# Substitutions in a nanobody against arsenate reductase

The target is arsenate reductase (glutaredoxin) from Cytophagia.

Target sequence: MITIYGIPACNTMKKAFDFLKNQSVSYEFHDYKKKSISPETLSLFLEKLGPATVLNKNGSTYKQLDDDTKKSLENPDSLFEFLQQKTSAIKRPILVDGERILAGFDEEKMHAWLNK

Starting nanobody, numbered sequentially along its chain: EVQLVESGGGLVQPGGSLRLSCAASGFTFGPLADIHWVRRAPGKGEELVARLIIALRKTYYADSVKGRFTISADISKNTAYLQMNSLRVEDTAVYYCARAPFSILLRDEPGEPAHWGQGTLVTVSS

Predicted structure:
């Protein structure tokens, strides 16, 4: 079972949903804002993808932080706590299928990932 | 400097109880900590007796201590604990507190601890 993580009202997410529907892929959607994120799932994201991929530095949640706070997020414990509290700062979409994981939306990469 | 300091060891009769403490300084126990209690008995190797994975609130115990020992932590005091009940002569050992970085891939298999305390002696004897 494929689970797609993200926020539904985002243009990148809309493209990902449309792509999955066009490929007739069955999936579950995990909405960060409604369900938050479990410590198990967040740990998996950070270990498999790395903090540079998982922390969304392009969004307003990160950009509104002062410089001292941004520096503190280089500490793994601080980053974990921040992302668990501020799930809007987590990369989206992230797709999980068992041990396989994919971050972001790119049609060629997602097509290849789906047809493994 | 990162330090772990154990306390609470001593001499106790079989059937008795002790509570060991492990105070951390130079860092705080955070959600990514995997806290270990390890014991070394005379003439024997190291035995991992208890683990606490803070982020998951998950505990693991060696079969030899299951049901008798309880690991816990008080993050506000930056201290981990090992409650030891129904103590037996074979529980006699130096007990060490150790901290490993947490890995979701190793939660069922302990990772190598990065920091160790100096140990506290527990003697169970009549």
């Amino acid at each position: 079972m494929i689970t797609i993580y993200g926020i539904p009202a985002c243009n990148t997410m809309k493209k990902a949903f449309d792509f999955l529907k066009n490929q007739s892929v069955s999936y579950e959607f995990h909405d960060y804002k409604k369900k938050s994120i479990s410590p198990e799932t967040l740990s998996l994201f950070l270990e498999k993808l790395g903090p540079a991929t998982v922390l969304n530095k392009n969004g307003s949640t990160y950009k509104q932080l002062d410089d001292d706070t941004k520096k503190s997020l280089e500490n793994p414990d601080s980053l974990f706590e921040f992302l668990q509290q501020k799930t809007s700062a987590i990369k989206r979409p992230i797709l999980v299928d068992g041990e396989r994981i994919l971050a972001g939306f790119d049609e060629e990469k997602m097509h290849a990932w789906l047809n493994k | 400097e990162v330090q772990l300091v154990e306390s609470g060891g001593g001499l106790v009769q079989p059937g008795g109880s002790l509570r060991l403490s492990c105070a951390a300084s130079g860092f705080t126990f955070g959600p990514l900590a995997d806290i270990h209690w390890v014991r070394r008995a005379p003439g024997k190797g190291e035995e991992l007796v208890a683990r606490l994975i803070i982020a998951l609130r998950k505990t693991y115990y060696a079969d030899s201590v299951k049901g008798r020992f309880t690991i816990s932590a008080d993050i506000s005091k930056n201290t981990a604990y090992l409650q030891m009940n129904s103590l037996r002569v074979e529980d006699t050992a130096v007990y060490y507190c150790a901290r490993a970085p947490f890995s979701i891939l190793l939660r069922d298999e302990p990772g190598e601890p990065a920091h160790w305390g100096q140990g506290t002696l527990v003697t169970v004897s009549s």

All structures here are computed rather than measured, so every effect on binding is a prediction.

## S103T

In terms of predicted binding, is the S103T variant an improvement or a regression over the starting design, our first baseline?

Result: A regression. Ser103, in the binder's CDR3 loop, forms a hydrogen bond to Glu47 on a target helix. With threonine, the nanobody can no longer be placed reliably on the target. Threonine keeps the hydroxyl, so its extra methyl group may crowd the loop or turn that hydroxyl away. The baseline stays, as it does whenever a variant fares worse.

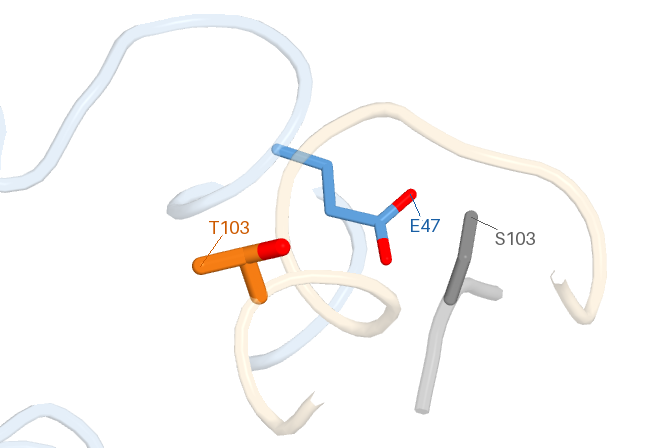
S103T laid onto the baseline pose near target Glu47, with the old side chain gray, the new one orange and the target blue. In every panel, a dashed line is a polar contact in that particular model; only those that persist from model to model count as bonds in the text.

## P31Y

What is P31Y expected to do to the strength of the complex?

Result: Weaken it. Pro31, in the binder's CDR1, rests against Asp77, Phe80 and Glu81 on a second helical stretch of the target. The tyrosine variant has no well-defined binding position. Proline's compact ring suits an aromatic neighbor and stiffens the backbone, and a bulky tyrosine probably sacrifices both the fit and the stiffness.

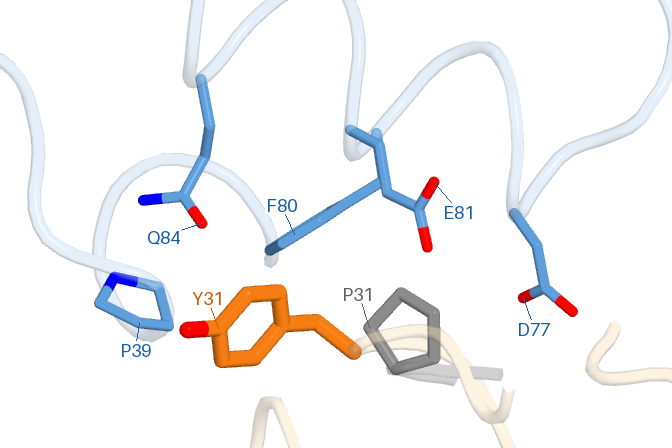
P31Y with target Pro39, Asp77, Phe80, Glu81 and Gln84.

## A114D

Is predicted binding to the target enhanced by the A114D variant?

Result: Yes, greatly enhanced. Position 114 lies in the binder's CDR3, but neither alanine nor aspartate keeps up a contact with the target, so the contacts do not explain the gain. An indirect effect on the loop's shape is one possibility. A114D is carried forward as the new baseline.

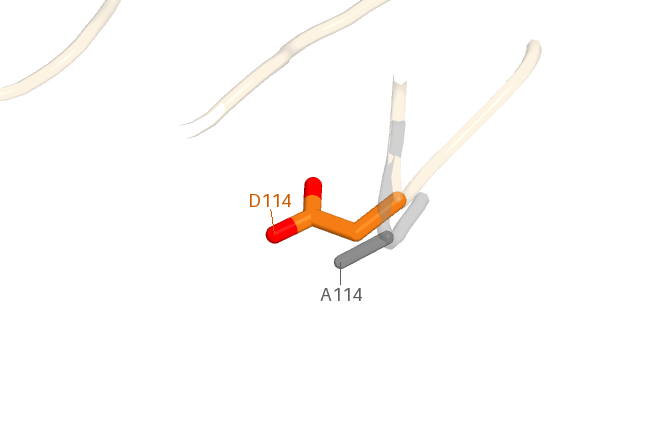
A114D, with no target residue near enough to be drawn.

## L105W and R107K

How do L105W and R107K together affect the binder's computed affinity for the target?

Result: Computed affinity decreases sharply. In the baseline's CDR3, Leu105 lies against target Glu47 and Arg107 forms a salt bridge with target Glu99. The variant yields no dependable complex. Tryptophan may be too large for its place, and lysine keeps the charge with less reach, but the pair does not reveal which substitution does the damage.

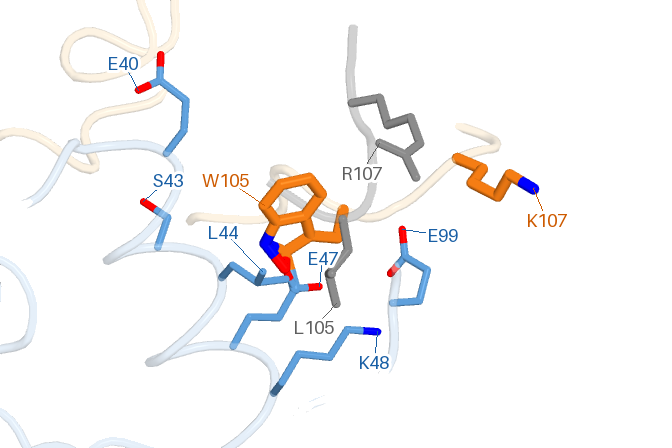
L105W and R107K with target Glu40, Ser43, Leu44, Glu47, Lys48 and Glu99.

## P31N and L56Y

Is the variant with P31N and L56Y a predicted improvement or a regression over the baseline?

Result: A large regression. Binder Pro31 sits against target Asp77, Phe80 and Glu81, while Leu56 in CDR2 covers target Pro39 and Glu40. With both replaced, the nanobody's placement becomes uncertain. A polar, more flexible asparagine and a larger tyrosine could each disturb a close fit, and their effects cannot be separated here.

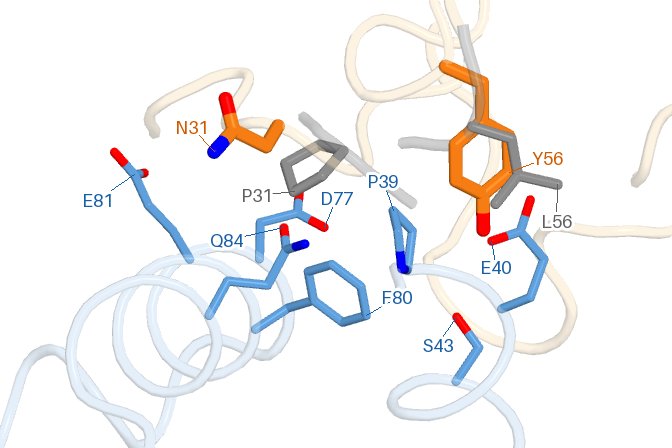
P31N and L56Y with target residues including Pro39, Glu40, Asp77, Phe80 and Glu81.

## P31T and I104F

What do P31T and I104F do to the modeled strength of the complex?

Result: They weaken it greatly. Ile104 in the binder's CDR3 nestles among target Glu40, Ser43, Leu44 and Glu47, and its backbone hydrogen-bonds to that same Glu47. No convincing arrangement emerges for the variant. A flat phenyl ring may fit this helix surface less well than branched isoleucine, though losing binder Pro31 beside target Phe80 could also account for the drop.

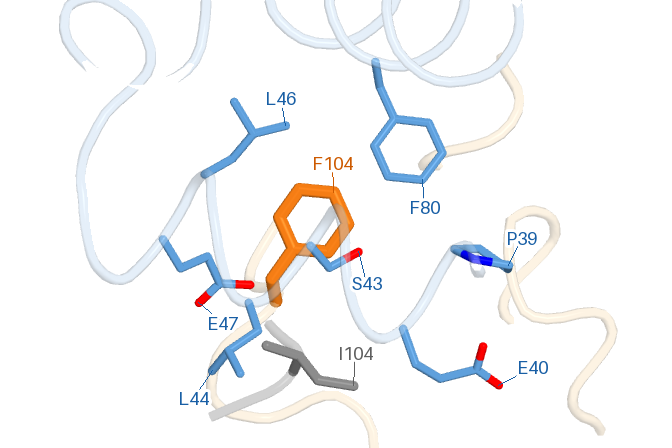
I104F laid onto the baseline pose, with target residues including Glu40, Ser43, Leu44 and Glu47.

## P31K

Does P31K enhance predicted binding to the target?

Result: No, it is greatly diminished. Lysine might seem a natural partner for target Asp77 and Glu81, which binder Pro31 touches along with target Phe80. Yet the variant fails to settle into a clear binding position. This suggests that proline's shape and rigidity are worth more here than a complementary charge on a long, flexible side chain.

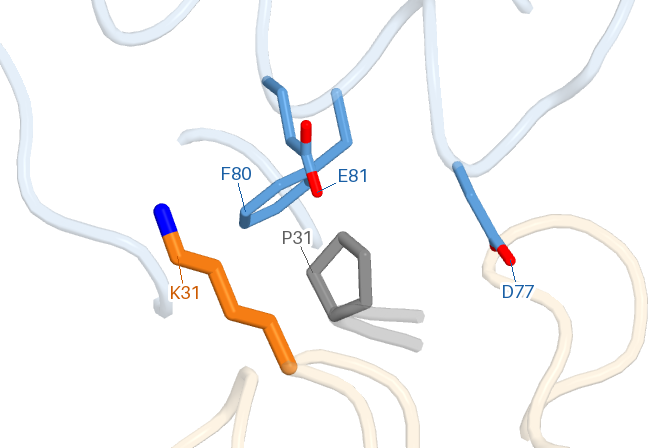
P31K with target Asp77, Phe80 and Glu81.

## G30K and P31V

What effect do G30K and P31V have on predicted affinity?

Result: Predicted affinity falls steeply. In the binder's CDR1, Gly30 only grazes target Asp77, while its neighbor Pro31 makes the closer contacts. The variant's binding geometry is unresolved. Valine is small and nonpolar but lacks proline's ring, and lysine cannot bend as freely as glycine, so either could reshape the loop.

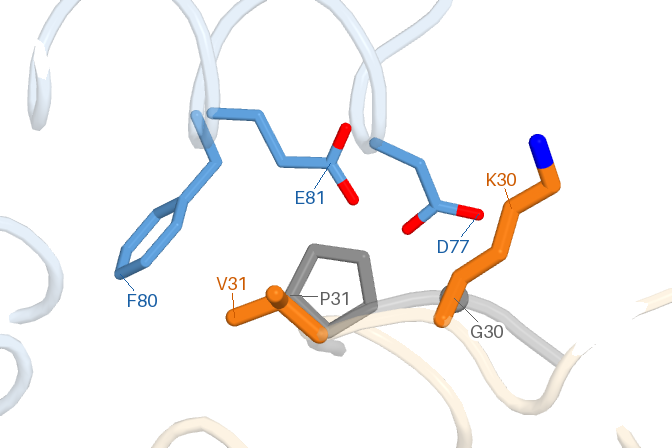
G30K and P31V with target Asp77, Phe80 and Glu81.

## P101F and R107L

For modeled binding, is the variant with P101F and R107L an improvement or a regression?

Result: An improvement. Both positions are in the binder's CDR3. Pro101 has no lasting contact with the target, whereas Phe101 brushes target Asp77. Leu107 gives up arginine's salt bridge to target Glu99 and finds no regular partner. Nearby, binder Phe102 comes to rest on target Ser43, and binder Leu105 eases away from target Glu47.

These shifts suggest that the loop reseats itself, though neither substitution can be credited alone. Both join A114D in the new baseline.

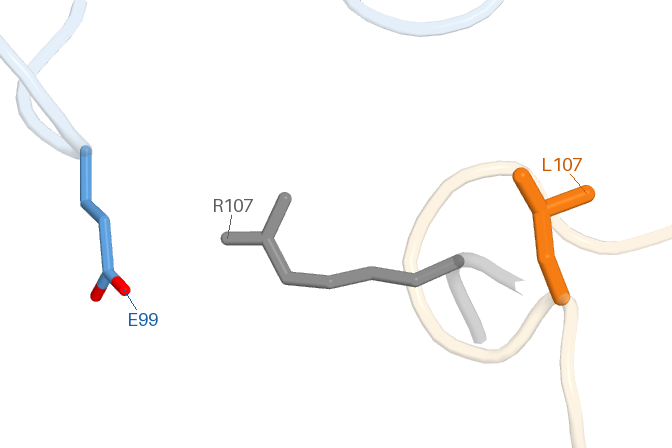
R107L with target Glu99.

## L105F

What does L105F do to the predicted strength of the complex?

Result: It weakens it severely. Leu105 in the binder's CDR3 now only skims target Leu44, Glu47 and Lys48, yet phenylalanine leaves the nanobody without a trustworthy placement. Such light contacts hardly explain the loss. Together with the earlier variant containing L105W, it hints that an aromatic ring is hard to accommodate here.

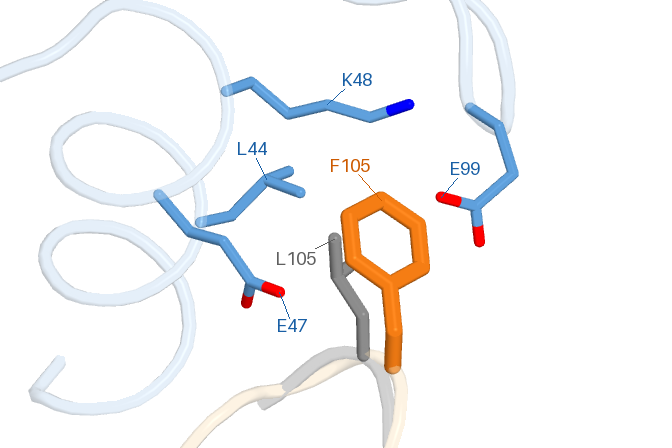
L105F with target Leu44, Glu47, Lys48 and Glu99.

## G30F and P31M

Are G30F and P31M expected to enhance binding to the target?

Result: No, expected binding is greatly diminished. Binder Gly30 is at the fringe of target Asp77, and binder Pro31 fits against target Asp77, Phe80 and Glu81. The replacements offer more hydrophobic surface, but no clear complex forms in the model. Added bulk probably cannot stand in for the local shape of the glycine-proline pair.

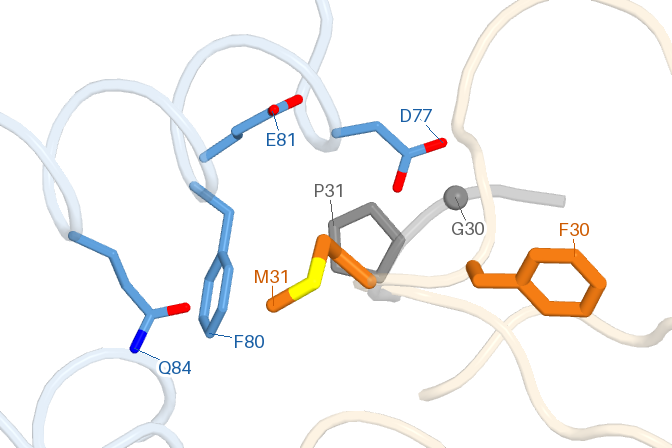
G30F and P31M with target Asp77, Phe80, Glu81 and Gln84.

## S103Y

How does S103Y affect the binder's computed affinity?

Result: Computed affinity decreases. The nanobody stays in place, but its Tyr103 leans on target Glu47 where serine makes a hydrogen bond. Binder Phe101 gains contact with target Pro76, and binder Leu105 gains both contact with target Leu44 and a backbone hydrogen bond to target Glu47. Meanwhile, binder Phe102 loses its hold on target Ser43. The added contacts apparently do not repay what is lost.

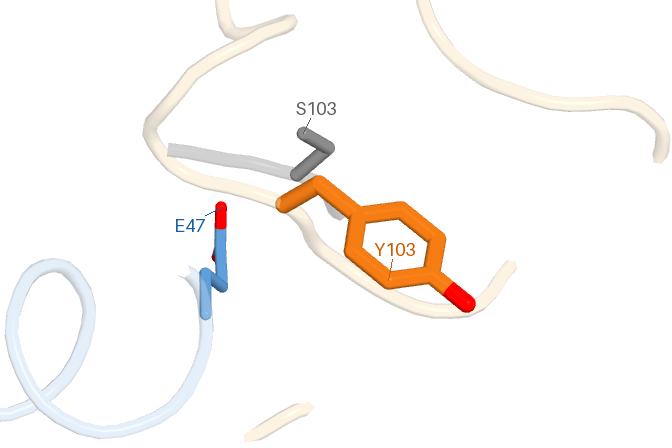
S103Y with target Glu47.

## L32P

In predicted binding, is L32P an improvement or a regression over the baseline?

Result: A large regression. Leu32 in the binder's CDR1 lies across target Pro76, Asp77 and Phe80, with a backbone hydrogen bond to Asp77. The proline variant cannot be positioned with any certainty. Proline has less reach, restricts the backbone and lacks an amide hydrogen, so it may undo both the packing and the hydrogen bond.

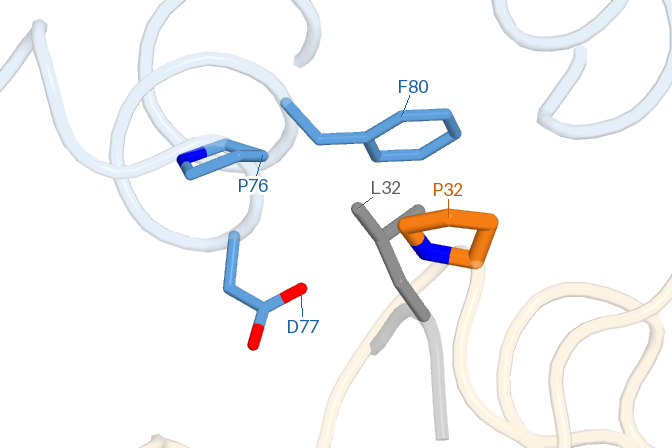
L32P with target Pro76, Asp77 and Phe80.

## L56Q and F101H

What do L56Q and F101H do to the computed strength of the complex?

Result: They weaken it greatly. Binder Leu56 meets target Pro39 and Glu40, while binder Phe101 makes only glancing contact with target Asp77. Both replacements are more polar, and the variant lacks a definite binding mode. Losing leucine's nonpolar cover over target Pro39 is a plausible cause, but histidine may contribute too.

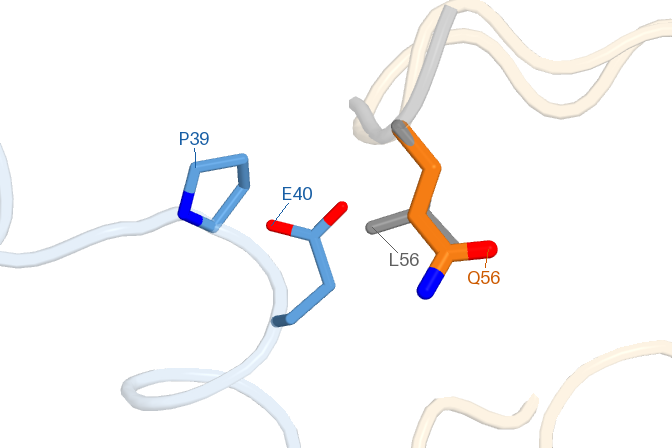
L56Q laid onto the baseline pose, with target Pro39 and Glu40.

## G30Y and L32G

Is modeled binding enhanced by the variant with G30Y and L32G?

Result: No, it is sharply diminished. L32G removes the binder side chain that spans target Pro76, Asp77 and Phe80, while G30Y adds a large ring where glycine scarcely reaches target Asp77. The model finds no secure seat for this variant. Lost packing, a changed CDR1 shape or both could be responsible.

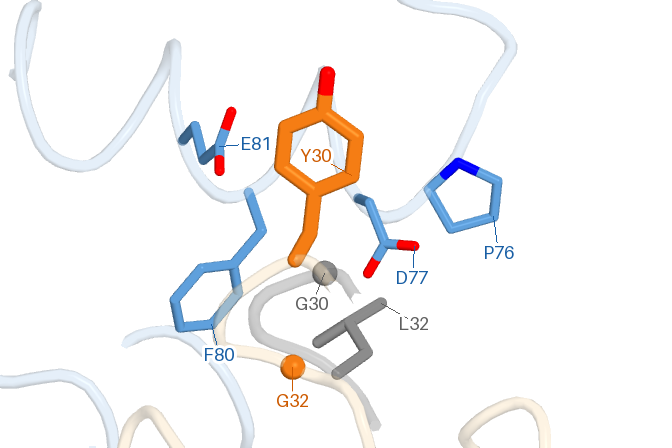
G30Y and L32G laid onto the baseline pose, with target Pro76, Asp77, Phe80 and Glu81.

## S103A

What is the effect of S103A on predicted affinity for the target?

Result: Predicted affinity drops greatly. Alanine removes just the hydroxyl of binder Ser103, the residue that hydrogen-bonds to target Glu47, and the complex becomes poorly defined. Since threonine and tyrosine also fall short despite having hydroxyls, the position seems to need both that group and serine's small size.

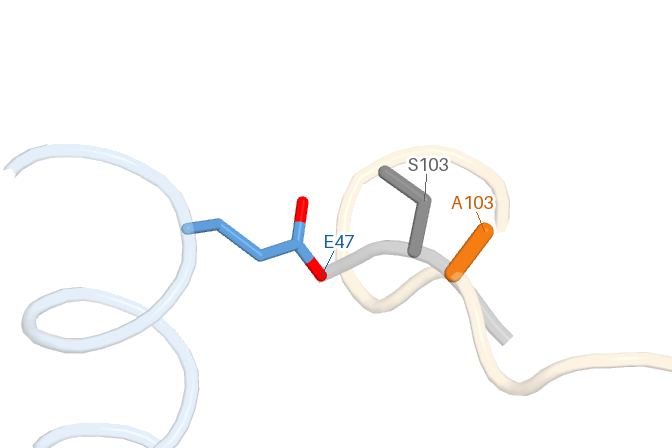
S103A laid onto the baseline pose, with target Glu47.

## P31M and L56H

Is the variant with P31M and L56H an improvement or a regression in computed binding?

Result: A large regression. The pair alters the binder's footing on both helical stretches, with Pro31 beside target Phe80 and Leu56 beside target Pro39. No reliable orientation remains. Methionine is more flexible than proline and histidine more polar than leucine, and either may spoil the fit.

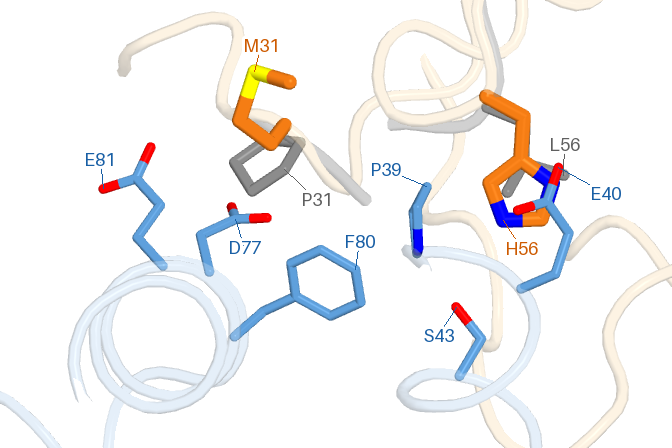
P31M and L56H laid onto the baseline pose, with target Pro39, Glu40, Ser43, Asp77, Phe80 and Glu81.

## P31N and F102R

What are P31N and F102R predicted to do to the strength of the complex?

Result: Weaken it greatly. Phe102 in the binder's CDR3 rests on target Ser43, and binder Pro31 on target Asp77, Phe80 and Glu81. Although arginine brings positive charge to an acidic surface, the variant's placement is doubtful. Other replacements of Pro31 are harmful on their own, so this says little about arginine itself.

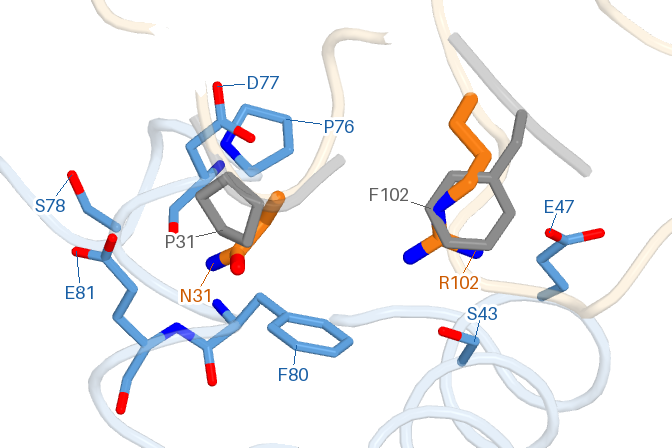
P31N and F102R laid onto the baseline pose, with target residues including Ser43, Glu47, Asp77 and Phe80.

## The final design

The best design combines P101F, R107L and A114D. It is predicted to bind far better than the start, with moderate confidence in its modeled interface.

Final sequence: EVQLVESGGGLVQPGGSLRLSCAASGFTFGPLADIHWVRRAPGKGEELVARLIIALRKTYYADSVKGRFTISADISKNTAYLQMNSLRVEDTAVYYCARAFFSILLLDEPGEPDHWGQGTLVTVSS

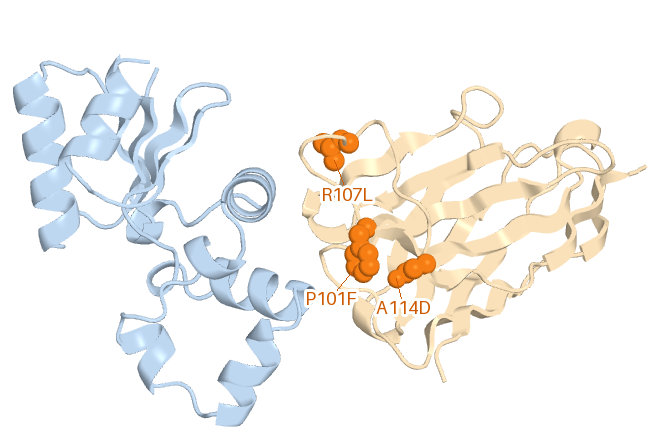
The whole final complex, with the target pale blue, the binder pale orange and the side chains that differ from the start as orange spheres.

## What this target wants from a binder

The predictions favor a close fit to two helical stretches. On the target's Pro76 to Glu81 stretch, they favor a compact, rigid proline at binder position 31 and a leucine at 32 whose backbone can bond to target Asp77, with binder Ala55 also meeting target Phe80. On the target's Pro39 to Lys48 stretch, they favor the binder's aliphatic Leu56 and Ile104 and aromatic Phe102, although these are only ever changed alongside another position. Target Glu47 takes hydrogen bonds from the binder's small, polar Ser103 and the backbone of Ile104.

Outside those main contacts, the predictions favor binder Asp114, and Phe101 paired with Leu107, even at the cost of a salt bridge. They disfavor replacing binder Pro31 or Ser103, putting proline at 32 or adding an aromatic ring at 105. Acidic as the site is, no variant that adds positive charge helps, so preserving loop shape and snug packing appears to be the better guide.